# Interface mutations in a minibinder for a Vibrio parahaemolyticus DUF6933 protein

A tryptophan near the C-terminus marks one edge of the largely helical site on the target, a DUF6933 domain-containing protein from Vibrio parahaemolyticus. All structures and binding effects were computed, and none was tested experimentally.

Target sequence: MYQLRCTKKSQDLLGLRPQDLSDIESEHHILGNWYMHTFTQERQKCLFFMEEKTLMSFVLIGFKKSEFKHFNEAFKSGLLTLLELENAPNEILSSFENAEPNISFTKTDSRKLLGHVNDKMSLYQDFIYSDGGFEHCDLAQITAKLIECLKKSWIGHYQ

Starting 63-residue binder: QEFEPSDKYYFRGSPEFLEEFRERRKELAKLSKKRSEASEEEEEKLLYEWLEEKGLLRFGDLN

The predicted pose of the binder on its target:
Amino acid sequence: MYQLRCTKKSQDLLGLRPQDLSDIESEHHILGNWYMHTFTQERQKCLFFMEEKTLMSFVLIGFKKSEFKHFNEAFKSGLLTLLELENAPNEILSSFENAEPNISFTKTDSRKLLGHVNDKMSLYQDFIYSDGGFEHCDLAQITAKLIECLKKSWIGHYQ
Amino acid sequence: QEFEPSDKYYFRGSPEFLEEFRERRKELAKLSKKRSEASEEEEEKLLYEWLEEKGLLRFGDLN
Repeated sequence: MYQLRCTKKSQDLLGLRPQDLSDIESEHHILGNWYMHTFTQERQKCLFFMEEKTLMSFVLIGFKKSEFKHFNEAFKSGLLTLLELENAPNEILSSFENAEPNISFTKTDSRKLLGHVNDKMSLYQDFIYSDGGFEHCDLAQITAKLIECLKKSWIGHYQ
Repeated sequence: QEFEPSDKYYFRGSPEFLEEFRERRKELAKLSKKRSEASEEEEEKLLYEWLEEKGLLRFGDLN
């Protein structure tokens, strides 16, 4: 079970109404709770996801409301790709591959986490632009750079 | 040629990566079938330990 804490803009993009939103649950599955936001770049709507405890993130490019029936599998694929980029052991990868991608959508509940969402989203946009746009960038490499920055940030915070 | 839904949204136009990713997904599906009865507690412990080793767990809490 995943919980996606959706910004208002991301709710509107997916066509989520208030009755489609669940209450925030105290679910404790590791990598089960994410923030979802949206941005537009080069006339494409993109979905941005950030995990609540690790701050790991990924992007889905060009997602449209009409493709919502594929959303859960797209999210699962993005998560599996993220784990593969970080060289997760096969046991972990097969655990996520075997799990049904059941998703519950909620409101956001933390201004601090939304600040991190906005900061990381801006970095994705800056790197995409700097690399020459969607035609020339390597989203996997951009994702890996952001994760590496997280590792340095946490280490420096406790040193 | 249209990408699979999982490839369409995250990675564009890298045939080498998409082929490797697809083959790895086939192997993982085989392992899942053989290990479908693994304890959820053991899997979550392994995930927690891996994330801690990577330095990705937050110790200071966000609030």

Each step mutated the template, the best design up to that point, and was compared with it.

## The two helices and the C-terminal loop

In the first step, E43P and L47D in binder helix 2 were predicted to disfavor binding. Glu43 had hydrogen-bonded to target Ser95, and Leu47 had rested against target Ile30, Leu31, Ile92 and Phe96. The variant could not be placed reliably. Proline may have disrupted the helix, and aspartate would put a charge in a nonpolar patch.

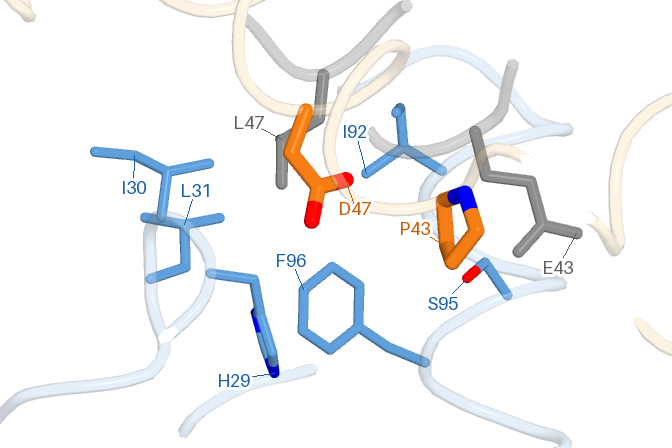
L47D and E43P near target Ile30, Ser95 and Phe96, with old side chains gray, new ones orange and target residues blue. Throughout, dashed lines are the polar contacts of just the one model drawn; a bond that most other predictions lack is treated as absent in the text.

The binder was next changed by L51Y and R58I, and predicted binding was impaired. Leu51 in helix 2 had contacted target Leu31 and Thr54, while Arg58 in the C-terminal loop had lain against target Trp154. No dependable complex emerged, perhaps because tyrosine was too bulky or isoleucine too short.

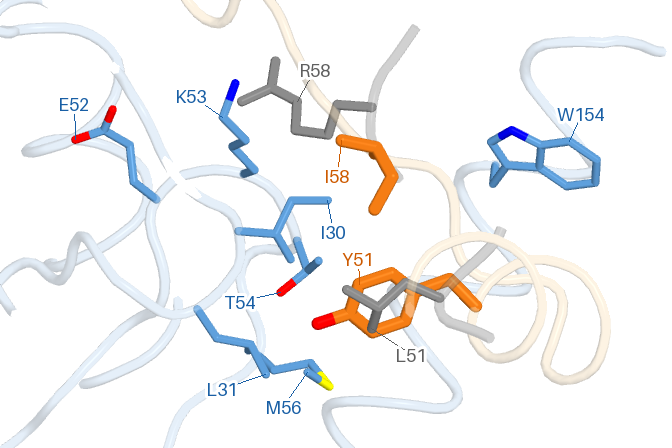
L51Y and R58I with target Leu31, Thr54 and Trp154.

For the R25F/L62Q variant, predicted affinity declined. Arg25 in helix 1 had contacted target Leu80 and formed a salt bridge with target Glu97, which phenylalanine cannot do. Loop residue Leu62 had only grazed target Lys112. The new binding mode was uncertain.

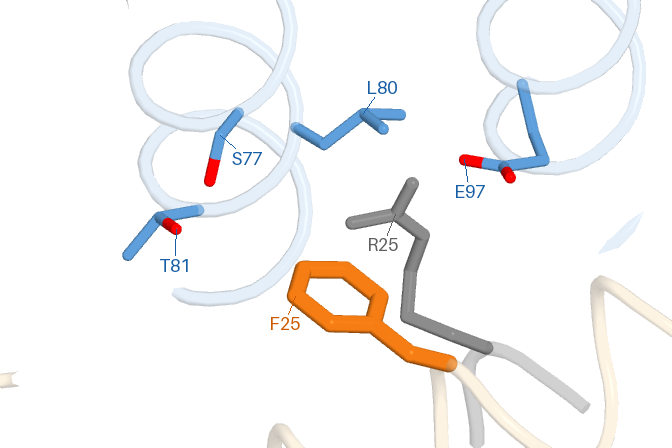
R25F with target Leu80 and Glu97.

In terms of modeled binding, the F21R/L51E variant was impaired. Phe21 in helix 1 had packed against target Thr81 and Glu84. Both mutations put charges in place of hydrophobic packing residues, a possible reason why no reliable pose was found.

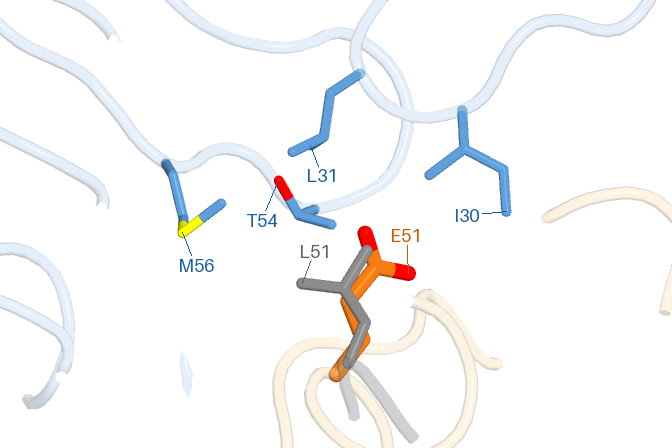
L51E with target Leu31 and Thr54.

The G60E/L62V variant roughly kept its predicted affinity. Binder position 60 made no persistent contact before or after, and valine gave up the marginal contact of Leu62 with target Lys112. These loop side chains appeared to contribute little, and the template was retained.

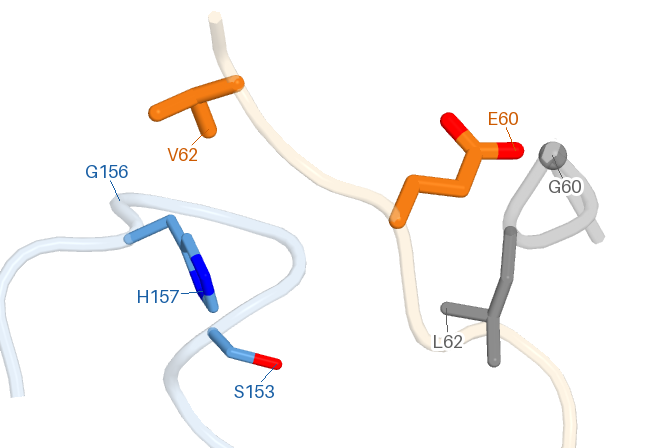
L62V and G60E near target Ser153 and His157, with the old binder laid onto the new pose.

## The N-terminal loop and the helical faces

R12K in the binder's N-terminal loop was predicted to favor binding and entered the template. Arginine had only brushed target Ile61 and Phe134. Lysine hydrogen-bonded to the backbone of target Phe134, and its main chain paired with that of target Leu139. With charge conserved, the slimmer side chain may have let the loop settle closer.

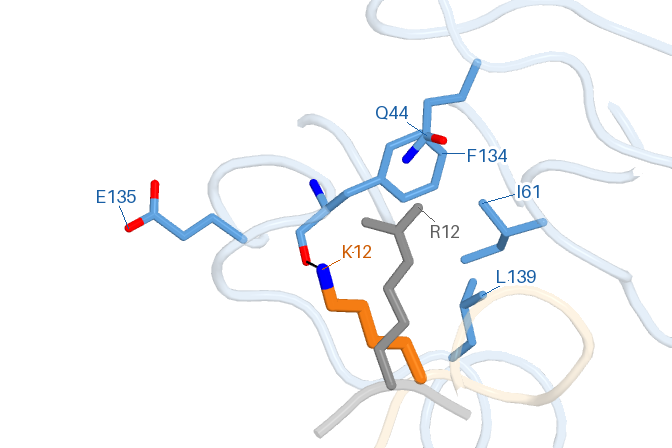
R12K with target Ile61, Phe134 and Leu139.

The binder was then changed by F3I, E44L and F59L, with no net predicted effect. In the N-terminal loop, Ile3 kept target His70 but exchanged Glu73 for Lys69. Leu44 in helix 2 packed against target His29, and Leu59 in the C-terminal loop extended from target Leu55 to Thr54, Leu150 and Trp154. Despite this added packing, the template stayed.

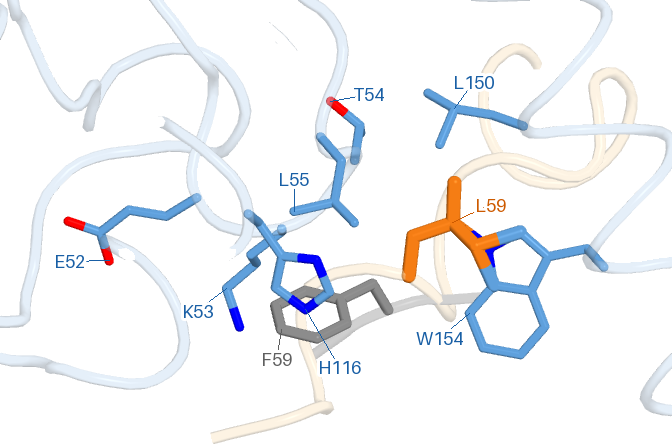
F59L with target Thr54, Leu55, Leu150 and Trp154.

For the A29R/W50F variant, predicted affinity improved, and it became the template. In helix 1, Arg29 formed a salt bridge with target Glu97, which alanine had scarcely reached. In helix 2, Phe50 kept the tryptophan's contacts with target Glu86, Ala88, Pro89 and Ile92, trading Leu83 for Asn87. Either mutation could have supplied the gain.

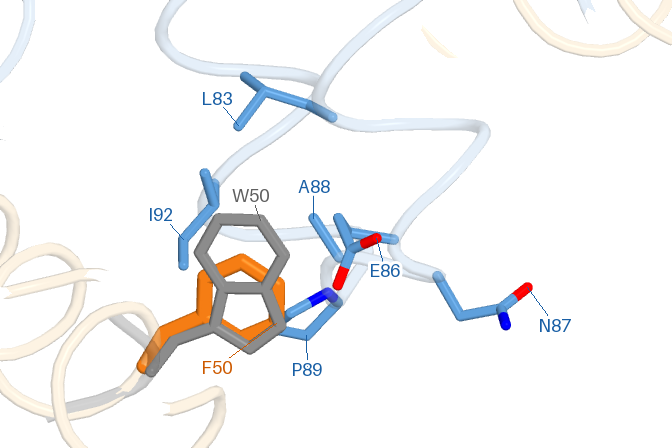
W50F with target Glu86, Ala88, Pro89 and Ile92.

Modeled binding of the L46M/F50Y variant was impaired. Met46 in helix 2 added target Glu91 to the existing Ile92 contact. Tyr50 hydrogen-bonded to the backbone of target Glu86 and Ala88 but no longer packed against Glu86 or Asn87, and binder Leu47 lost target Ile92. The new hydrogen bonds may not have repaid the disturbed packing.

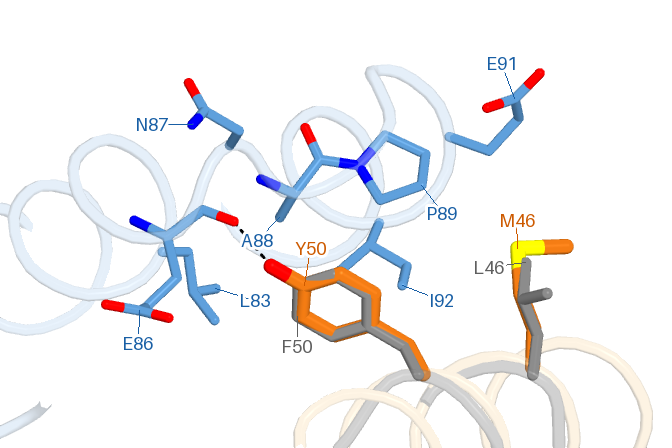
F50Y and L46M with target Glu86, Ala88, Glu91 and Ile92.

The L56S/L62F variant lost much of its predicted affinity. In the C-terminal loop, Leu56 had nestled among target Thr54, Met56, Leu150 and Lys151, whereas serine made only glancing contacts. Phe62 found no lasting partner. Because valine had been tolerated at binder position 62, the lost Leu56 packing seemed the likelier cause.

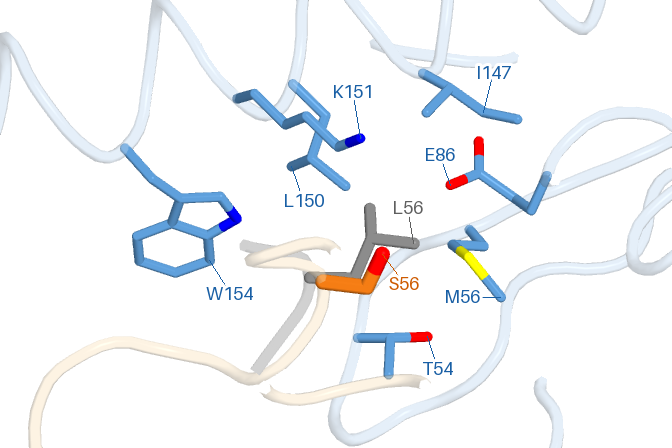
L56S with target Thr54, Met56, Leu150 and Lys151.

## The charged contacts and their neighbors

R25E in helix 1 was predicted to strongly disfavor binding. Arg25 had hydrogen-bonded to target Ser77, packed against target Leu80 and paired with target Glu97. The variant had no reliable pose. This single mutation, consistent with the earlier R25F variant, suggested a need for a long, positive side chain here despite nearby target Lys76.

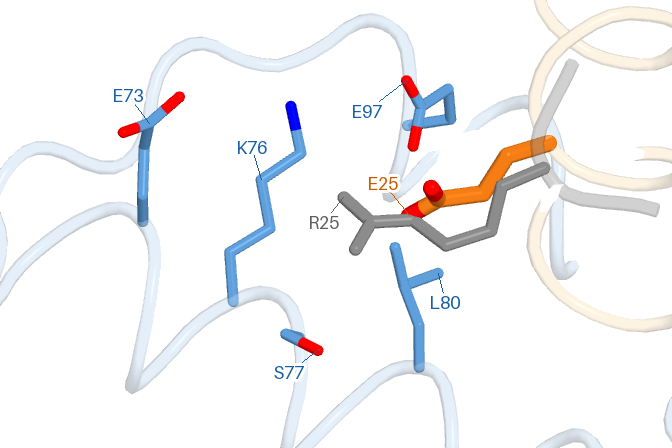
R25E with target Lys76, Ser77, Leu80 and Glu97.

The binder was changed by K12E and K54L, and a large predicted impairment followed. Glu12 lost the lysine's packing against target Phe134 and Glu135 and its main-chain bond to Leu139, possibly through repulsion from this acidic region. Leu54 in helix 2 contacted target Lys151 but gave up the hydrogen bond to the backbone of target Glu86.

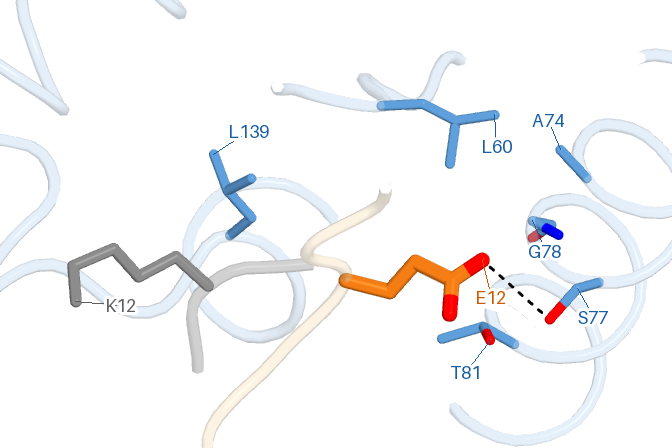
K12E with target Ser77, Thr81 and Leu139, with the old binder laid onto the new pose.

For the L28K/F50L variant, predicted affinity declined sharply. Leu28 in helix 1 had lain against target Asn90, Leu93, Ser94 and Glu97, and Phe50 against the target loop around Pro89. The complex could not be modeled with confidence. Burying a lysine or removing the aromatic ring could each have been responsible.

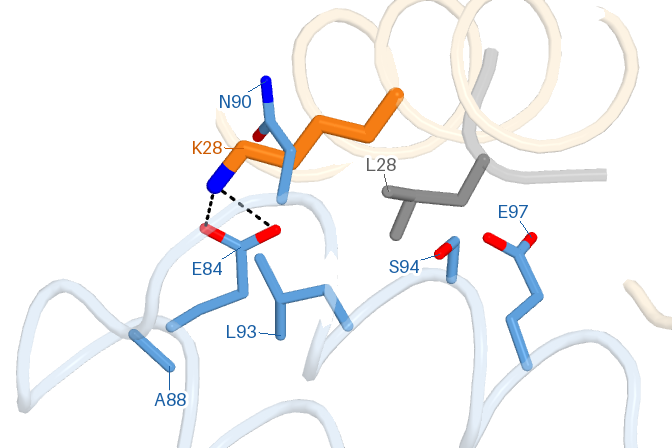
L28K with target Asn90, Leu93, Ser94 and Glu97.

In the models, binding of the S14W/L31F variant was impaired. Phe31 in helix 1 packed against target Asn90, Glu91 and Ser94, where leucine had made little contact. However, Trp14 lost the serine's backbone hydrogen bond to target Asp138, and binder Lys12 lost its bond to target Leu139, suggesting a displaced N-terminal loop.

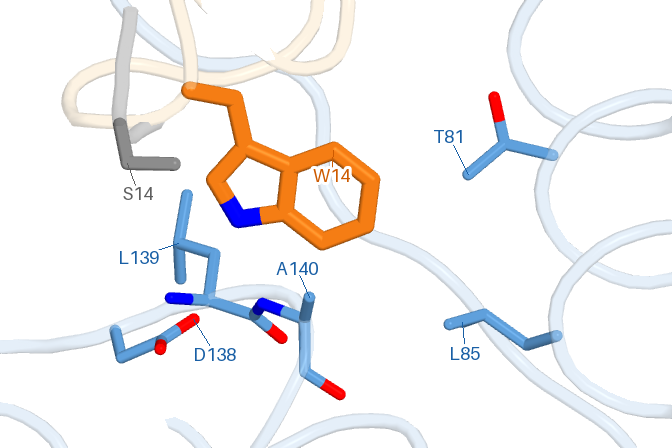
S14W with target Asp138, Leu139 and Ala140, with the old binder laid onto the new pose.

## The helix ends and the connecting loop

The L28A/S32G variant gained predicted affinity and became the template. Ala28 still contacted target Leu93, Ser94 and Glu97, though not Asn90, and added a backbone hydrogen bond to Ser94. Gly32 also bonded to target Ser94 through its backbone, whereas serine had lacked a stable contact. Smaller residues may have let helix 1 approach more closely.

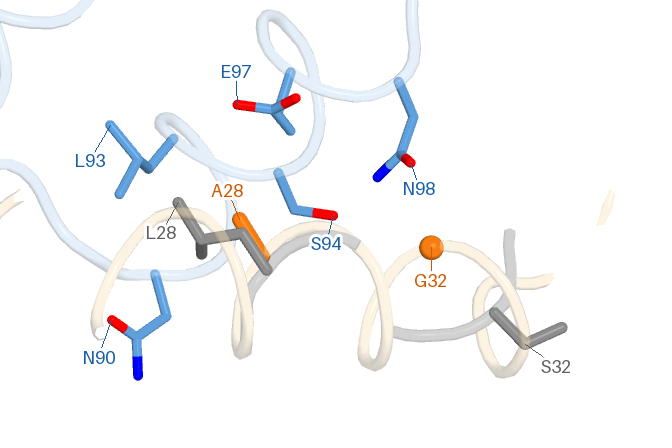
L28A and S32G with target Leu93, Ser94, Glu97 and Asn98.

Together, G13A, A38L and E43L were predicted to favor binding and were carried forward. Leu38 in the connecting loop reached target Glu91, which alanine had not. Leu43 in helix 2 kept the contact with target Ser95 while removing a charge. Ala13, like glycine, only skimmed target Asp138 and Ala140. Their individual contributions were not separated.

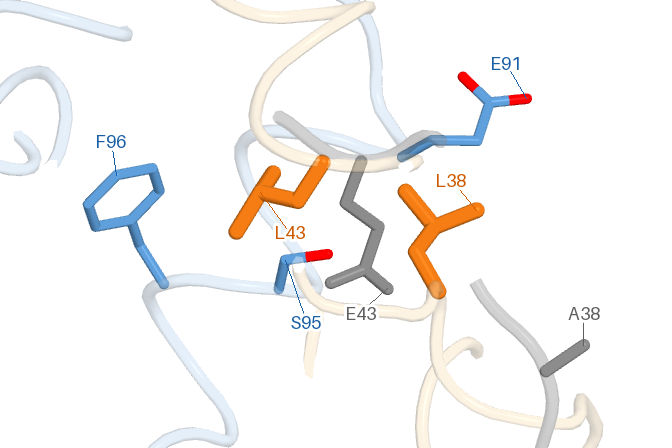
E43L and A38L with target Glu91, Ser95 and Phe96.

The binder was changed by E40D and F59L, with no net effect on predicted binding. The shorter Asp40 in helix 2 lost a hydrogen bond to target His29 but also moved away from the like charge of target Glu27, effects that may have canceled. Leu59 lost only faint contacts with target Lys53 and Trp154. The template was unchanged.

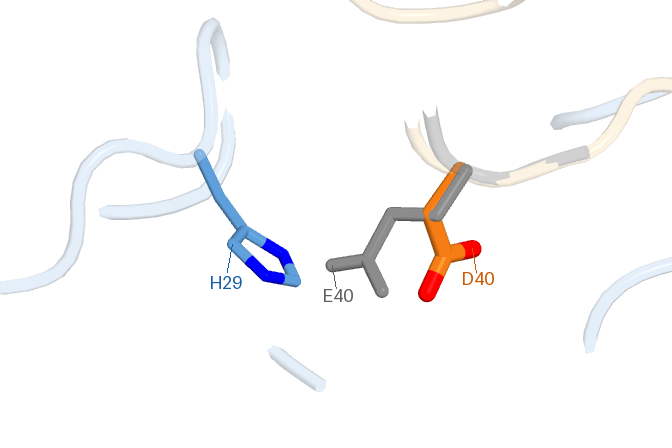
E40D with target His29.

## The interface as a whole

The best design carried R12K, G13A, L28A, A29R, S32G, A38L, E43L and W50F. Its interface was modeled with confidence, and its predicted binding was far better than at the start.

Final sequence: QEFEPSDKYYFKASPEFLEEFRERRKEARKLGKKRSELSEEELEKLLYEFLEEKGLLRFGDLN

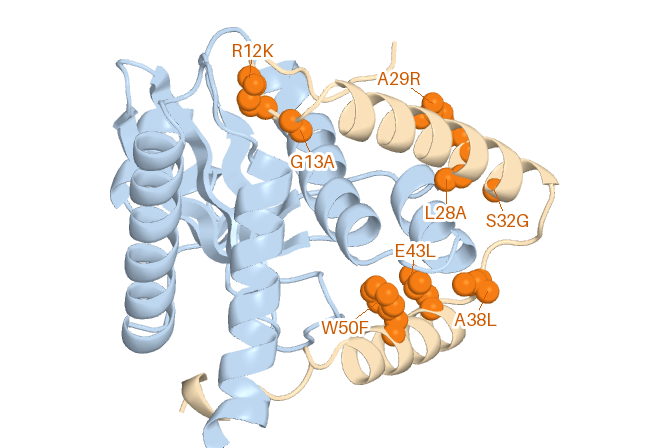
The final complex, with the target pale blue, the binder pale orange and side chains that differ from the start as orange spheres.

The predictions favored arginine at binder position 25, facing target Glu97, and lysine at position 12, beside target Leu139. Most other preferences were inferred from combined mutations. Helix 1 suited a further arginine at 29, phenylalanine at 21 and small residues at 28 and 32, against target Ser94. The hydrophobic contacts were carried by binder Leu47 and Leu51 near target Ile30 and Leu31, Phe50 on target Pro89 and Ile92, and Leu56 beside target Met56 and Leu150. Binder Lys54 held the backbone of target Glu86, and leucine suited positions 38 and 43.

The models argued against acidic residues at binder positions 12 and 25, charged or polar replacements at the hydrophobic contacts, proline within helix 2 and bulk at position 14. Added contacts alone did not reliably improve predicted binding.